Student: The target is the lipoprotein YfgL from Enterobacteriaceae, with this sequence: MLTAPALYNGSLVVGDSEGYLHWINPEDGRFVAQQKVDSSGFLTEPVVADGKLLIQAKDGTVYAITR

The binder is a nanobody, starting from: QVQLQESGGGLVMTGGSLRLSCAVSGRISSYTIMAWFRQAPGKEREFVSGMLLARRYTYSADSVKDRFTISRDKTKNTVYLQMNSLKPEDTAVYYCAAVKPSDDVRMTDADPFDYWGQGTQVTVSS

Predicted starting complex, target first:
Amino acid sequence: MLTAPALYNGSLVVGDSEGYLHWINPEDGRFVAQQKVDSSGFLTEPVVADGKLLIQAKDGTVYAITR
Amino acid sequence: QVQLQESGGGLVMTGGSLRLSCAVSGRISSYTIMAWFRQAPGKEREFVSGMLLARRYTYSADSVKDRFTISRDKTKNTVYLQMNSLKPEDTAVYYCAAVKPSDDVRMTDADPFDYWGQGTQVTVSS
């Protein structure tokens, strides 16, 4: 299951229930990269704030990612 | 700067309820993480419940997740902890804490939190 997407620095970003982030080209919808971030999984759409992508995992960890 | 002030503590009988409030003064943003911690005499400060303010999703310690609920009232710049079905083991000083994440934050750890209130005592009698 994927979270709803967020737009961050020109990419759509979604998390999944296994703790991956997927980076998507918004122009053609192609998956450009995936990144294992967490082992508990993601529940919520990312928040873009202060130049960072924030995403909360099921175990309560909030990841702050910059690109 | 952010300043936090807890209120709502007191003495309550086992099985009772209390609602704690954490009034926030200063600038707070939707990407702030706020949490409640508690510390009983002679014990380490422990995580109770927390939330990323931008989202409605909360995270609570297993020992309280069926009884305690964290929430936010944007209009009052206040975060609450609703405590139901209180037990003597819930007796502690309860602290409100806040952090604006610059790195990853594990809510269960007190170390990342930059701002702390003075605490409010909750005493649950049998």
């Amino acid at each position: 299951m994927l979270t709803a997407p967020a737009l961050y620095n020109g990419s759509l970003v979604v998390g999944d229930s296994e703790g991956y982030l997927h980076w998507i080209n918004p122009e053609d919808g192609r998956f450009v990269a995936q990144q294992k971030v967490d082992s508990s999984g993601f529940l919520t759409e990312p928040v873009v704030a202060d130049g960072k992508l924030l995403i909360q995992a099921k175990d309560g960890t909030v990841y702050a990612i910059t690109r | 700067q952010v300043q936090l002030q807890e209120s709502g503590g007191g003495l309550v009988m086992t099985g009772g309820s209390l609602r704690l409030s954490c009034a926030v003064s200063g600038r707070i943003s939707s990407y702030t993480i706020m949490a409640w911690f508690r510390q009983a005499p002679g014990k380490e400060r422990e995580f109770v419940s927390g939330m990323l303010l931008a989202r409605r999703y909360t995270y609570s310690a297993d020992s309280v997740k069926d009884r305690f609920t964290i929430s936010r009232d944007k209009t009052k710049n206040t975060v609450y902890l609703q405590m139901n079905s209180l037990k003597p083991e819930d007796t502690a000083v309860y602290y409100c804490a806040a952090v604006k994440p610059s790195d990853d934050v594990r809510m269960t750890d007190a170390d990342p939190f930059d701002y702390w209130g003075q605490g409010t005592q909750v005493t649950v009698s049998s």

Where do they meet?

Tutor: On the target's strands and loops from T44 to A64, where nonpolar V47, L54 and V62 lie among acidic E45, D50 and D59. Numbering is sequential along each chain, with no antibody scheme. Every structure, gain, loss and neutral result here is computed rather than measured. The starting design is our first reference.

Student: Binder Y59 lies against target D59 and G60, hydrogen bonding to the D59 backbone, and binder V105 pairs backbones with target V62. Is Y59V/V105A likely to harm binding?

Tutor: Yes, likely harmful, and the mutant cannot be placed reliably. Valine lacks tyrosine's reach and hydroxyl, but either swap could be responsible.

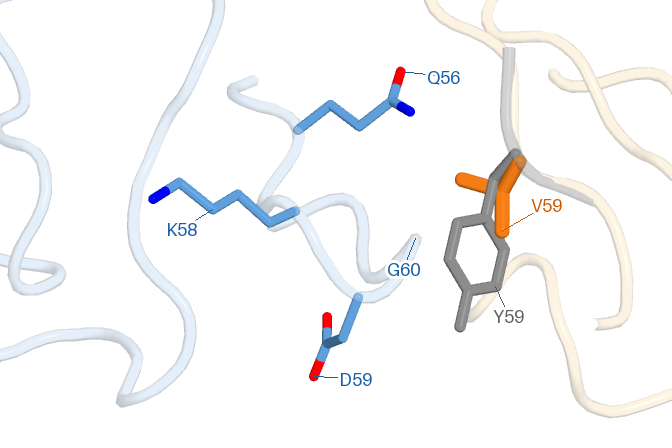
Y59V overlaid on the reference pose near target D59 and G60, with the old side chain gray, the new orange and target residues blue. Dashes in these pictures mark polar contacts in a single prediction; the discussion ignores those that don't recur across predictions.

Student: Binder R55 forms a salt bridge with target E45, bonds to the E45 and P46 backbone and touches V47. Binder K100 has no steady contact. Is R55H/K100V expected to increase affinity?

Tutor: No change is expected, though the pose is uncertain. Histidine is shorter and usually uncharged, so the salt bridge may be dispensable. The reference stays.

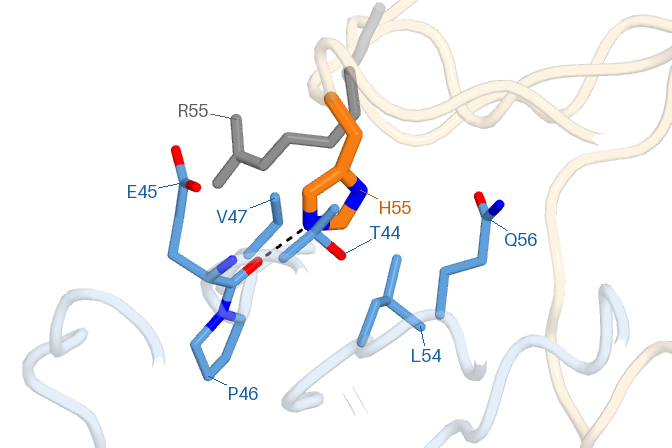
R55H near target E45, P46 and V47.

Student: What is the net effect of R55W/M107F, which replaces that arginine and a methionine grazing target Q56, G60 and V62?

Tutor: A predicted loss, with no dependable pose. The large rings may fit poorly, but no contacts are available to show it.

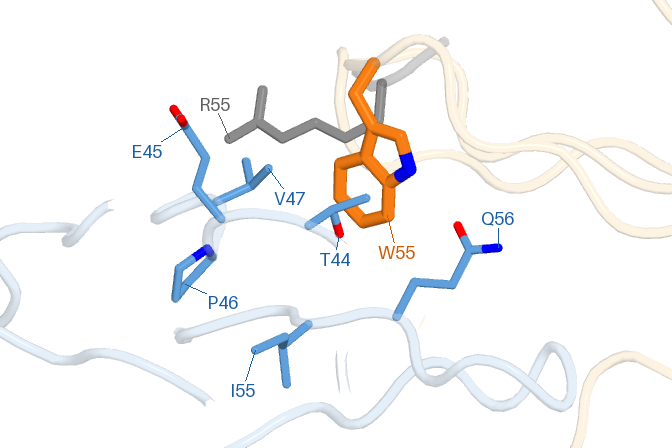
R55W overlaid on the reference pose near target E45, P46 and V47.

Student: Binder Y31 rests on target A49, D50 and L54, and binder Y57 on target T44. Binder D103 skims target V62 and A64. How does Y31L/Y57T/D103M/M107Y alter the interaction?

Tutor: It is predicted to be diminished, and the placement is unclear. Again a ring replaces M107, though the other swaps may matter as much.

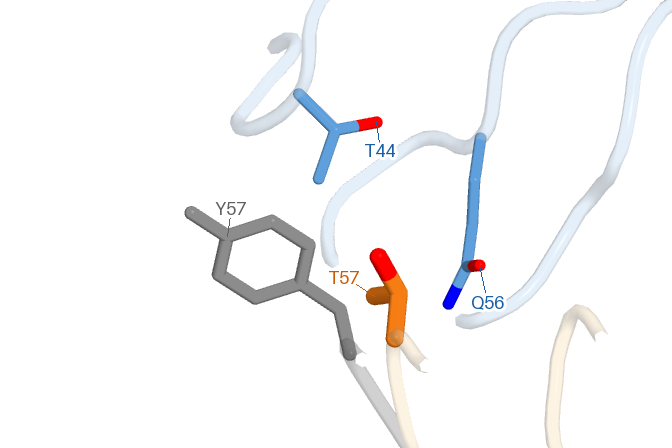
Y57T overlaid on the reference pose near target T44 and Q56.

Student: Y31T/T58Q changes that same Y31 and a threonine brushing target Q56. Is it likely to be harmful?

Tutor: No, likely neutral, so the reference stays. Binder T31 keeps only target L54, and binder Q58 still brushes target Q56. Elsewhere, binder R106 gains a salt bridge to target D59, and binder M107 a backbone bond to target G60. The ring at 31 seems nonessential.

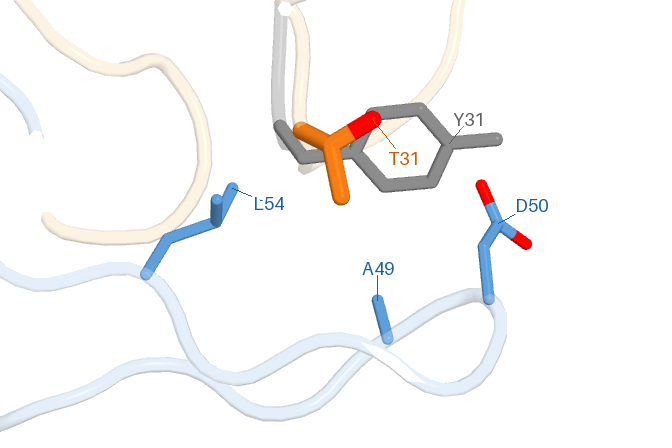
Y31T near target A49, D50 and L54.

Student: Binder A54 grazes target V47, while binder D104 touches target Y63 and bonds to the A64 backbone. Should A54K/Y59V/D104S/V105S raise affinity?

Tutor: No, a decrease is expected, without a trustworthy pose. As in the first mutant, Y59 and V105 change together, so blame is hard to assign.

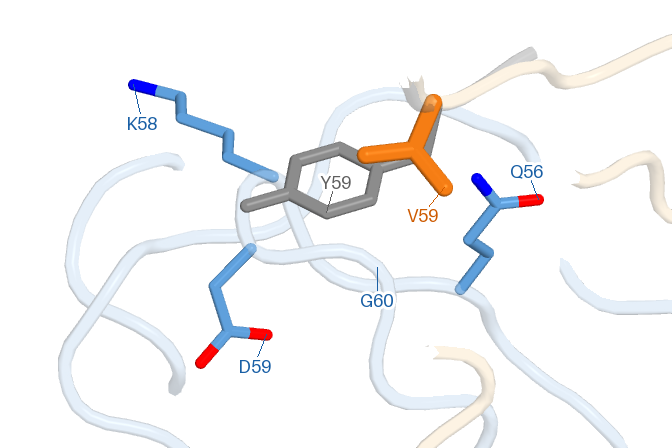
Y59V overlaid on the reference pose near target D59 and G60.

Student: Binder I33 sits against target V62. What is the net effect of I33M/Y59T/D103Y/V105Y?

Tutor: A computed loss, with the pose unresolved. Binder I33, D103 and V105 all meet target V62, so larger side chains might crowd it.

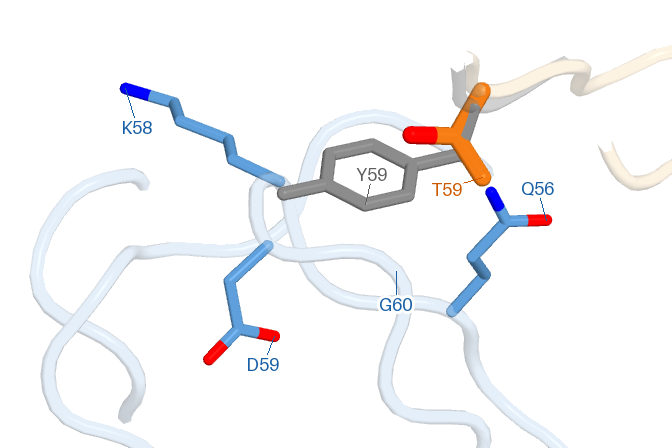
Y59T overlaid on the reference pose near target D59 and G60.

Student: How does Y31F/T58W/D104Y/V105N alter things, given that the old residues meet the target around D50, Q56, Y63 and V62, respectively?

Tutor: The modelled interaction is diminished, and no clear pose emerges. Here Y59 is intact, which casts suspicion on changing V105. Valine favors an extended strand and may hold the backbone ready to pair.

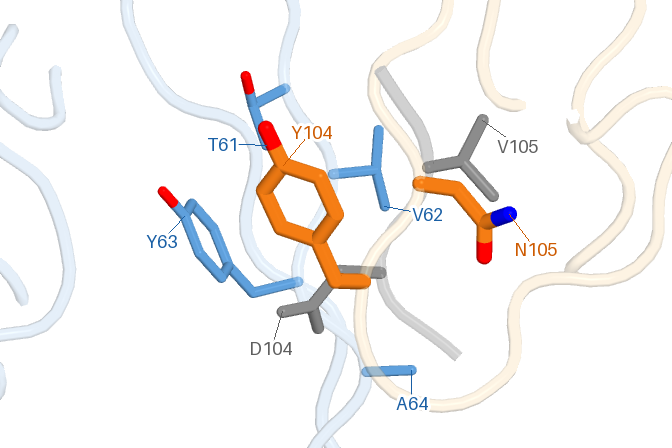
D104Y and V105N near target T61, V62, Y63 and A64.

Student: Binder P101 only skims target K52 and L54, and binder D104 meets target Y63 and A64. Is P101M/D104R likely to harm binding?

Tutor: No, a large benefit is predicted, and this becomes the reference. Binder M101 lies across target V62, Y63 and A64, and binder R104 against target T61 and Y63. Binder D103 gains a backbone bond with target A64, binder Y31 bonds to the target's A49 backbone, and binder Y57 reaches target V62. Flexible methionine plausibly covers nonpolar surface that proline misses, and arginine suits an aromatic neighbor. Neither swap can take sole credit.

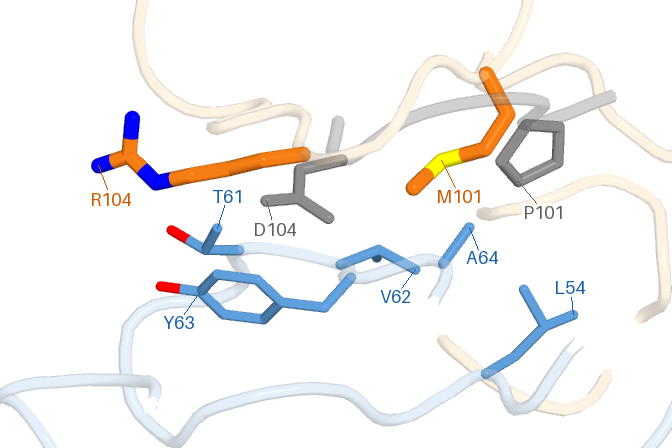
P101M and D104R near target T61, V62, Y63 and A64.

Student: Binder Y31 now touches target A49 and D50 and bonds to their backbone, while binder R55 has no steady partner. Is Y31A/R55G expected to increase affinity?

Tutor: Yes, an increase is expected, making this the reference. Binder A31 touches target D50, and binder G55 grazes target V47. Binder L52 gains target L54, while binder Y57 loses target L54 and V62. Shedding bulk may let the loops settle, but the contacts don't clearly explain the gain.

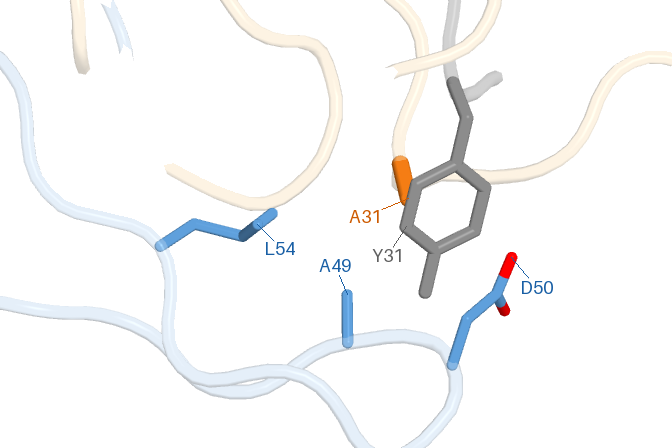
Y31A near target A49, D50 and L54.

Student: Binder A31 meets target D50, and binder A54 skims target V47 and A49. Binder R104 lies on target T61 and Y63, and binder R106 pairs with target D59. What is the net effect of A31N/A54G/R104N/R106K?

Tutor: A large predicted loss, in a different pose. Binder N31 bonds to target K52, and binder G54 grazes target D50. Binder N104 shifts to target I65 and T66, and binder K106 takes over target T61 and Y63. CDR3 seems to slide along the strand, perhaps for want of its arginines, and new hydrogen bonds don't compensate.

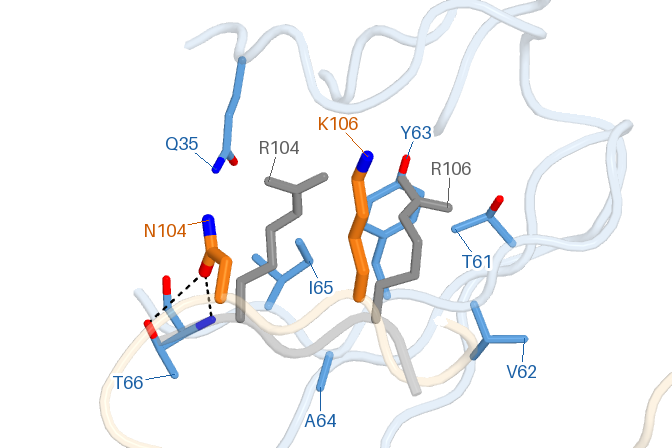
R104N and R106K near target T61, Y63, I65 and T66, with the old binder overlaid on the new pose.

Student: Binder S30 brushes target A49, as does binder A54, along with target V47. How does S30D/A54G alter the interaction?

Tutor: It is predicted to be unaltered, so the reference stays. Binder D30 skims target A49 and L54, binder G54 skims target V47, and binder L52 gains target V62. Both sites seem peripheral, so A54G alone probably doesn't explain the previous loss.

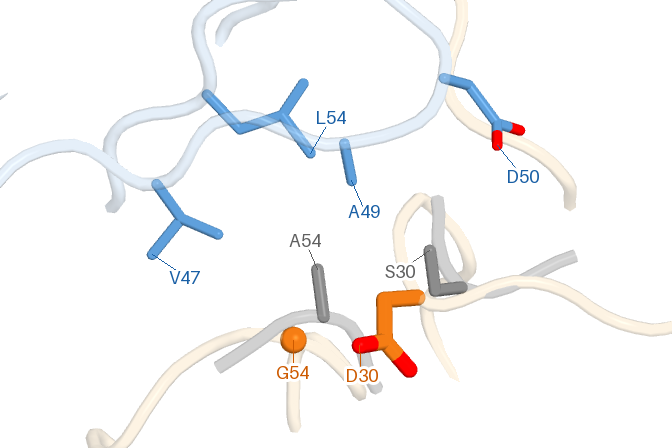
S30D and A54G near target V47, A49, D50 and L54.

Student: Binder Y59 still rests on target D59 and G60, and binder V105 still pairs with target V62. Is Y59V/V105P likely to be harmful?

Tutor: Yes, likely very harmful, with no reliable placement. Proline has no backbone NH to donate and bends strands, so it may disrupt that pairing.

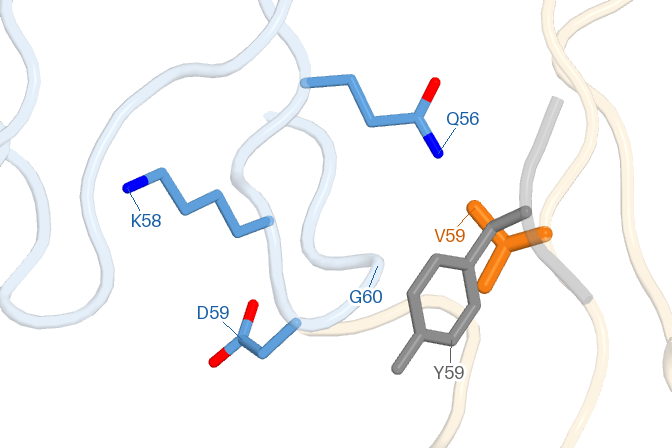
Y59V near target Q56, D59 and G60.

Student: Y57N/Y59T replaces that tyrosine and another lying against target T44 and E45. Should affinity rise?

Tutor: No change is expected, and the reference stays. Binder N57 touches and bonds to target T44, and binder T59 bonds to target Q56. Polar contacts apparently make up for the rings. Y59 thus looks replaceable, pointing further toward V105 in the earlier losses.

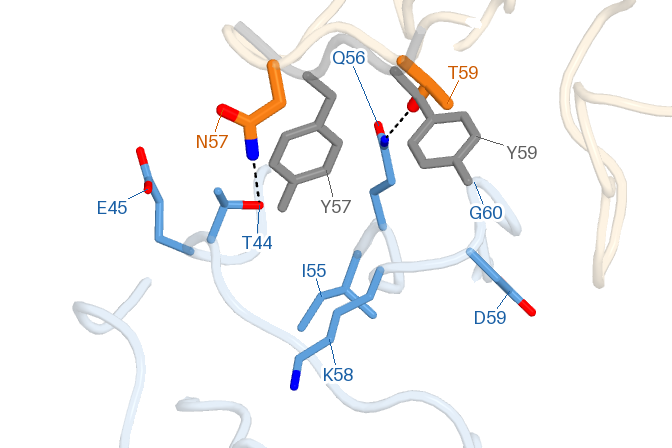
Y57N and Y59T near target T44, E45, Q56 and D59.

Student: Binder S29 hydrogen bonds to target D50, and binder M107 touches target G60 and pairs with its backbone. What is the net effect of S29H/M107N?

Tutor: A large computed loss, with the pose in doubt. Histidine may be too bulky beside target D50, or asparagine a poor substitute for nonpolar methionine. Every mutant changing M107 fares worse, though always with other swaps.

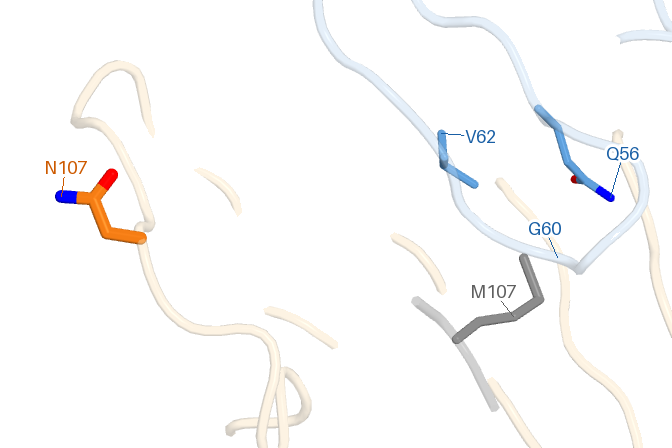
M107N overlaid on the reference pose near target Q56, G60 and V62.

Student: Besides that S29 bond, binder S30 brushes target A49, binder D103 pairs backbones with target A64, and binder P112 has no steady contact. How does S29G/S30D/D103P/P112D alter the interaction?

Tutor: It is predicted to be enhanced, giving a new reference. Binder G29 only grazes target D50, but the backbone of binder D30 and A31 now bonds to it. Binder P103 keeps the pairing with target A64, presumably through its carbonyl, and binder D112 stays clear. Binder R56 gains target V47 and binder Y57 bonds to its backbone, while binder M107 no longer rests on target G60. Glycine may free CDR1 to turn toward the aspartate while proline stiffens CDR3, but neither is tested alone.

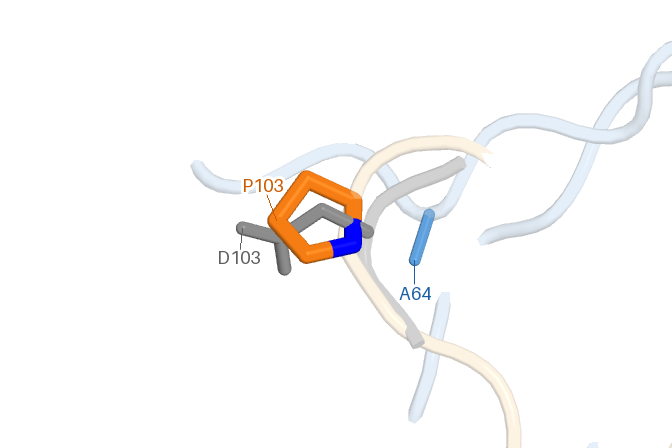
D103P near target A64.

Student: Which design is best overall?

Tutor: This one, carrying S29G/S30D/Y31A/R55G/P101M/D103P/D104R/P112D. It is predicted to bind far better than the start, with a confidently modelled interface: QVQLQESGGGLVMTGGSLRLSCAVSGRIGDATIMAWFRQAPGKEREFVSGMLLAGRYTYSADSVKDRFTISRDKTKNTVYLQMNSLKPEDTAVYYCAAVKMSPRVRMTDADDFDYWGQGTQVTVSS

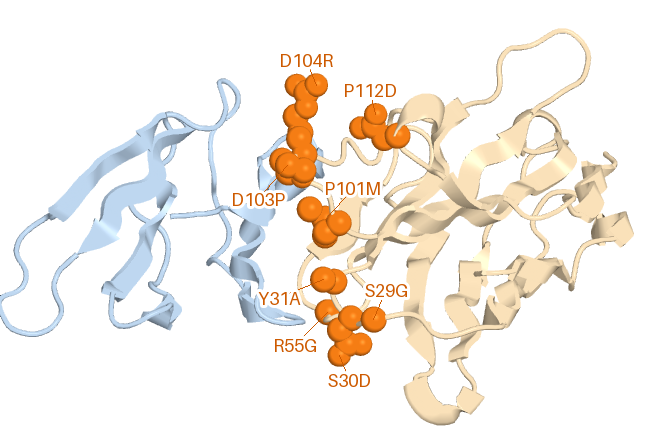
The whole final complex, with the target pale blue, the binder pale orange and side chains that differ from the start as orange spheres.

Student: What does this target want from a binder?

Tutor: The predictions favor a CDR3 that pairs with the target's strand, binder V105 with target V62 and binder P103 with target A64. They favor a long nonpolar side chain at binder 101 and arginine at 104, against target Y63, with binder R106 beside target T61. Binder I33 and L52 add nonpolar cover on target V62 and L54.

In CDR1, they favor small residues at 29 and 31, with backbone bonds to target D50. In CDR2, binder R56 supplies the salt bridge to target E45, so 55 can be glycine. Binder Y57 spreads over target V47, L54 and V62, and binder Y59 meets target D59 and G60, though smaller polar residues serve about as well in an earlier reference.

They disfavor replacing binder V105 or M107, or both arginines at 104 and 106, although all those warnings rest on combined swaps.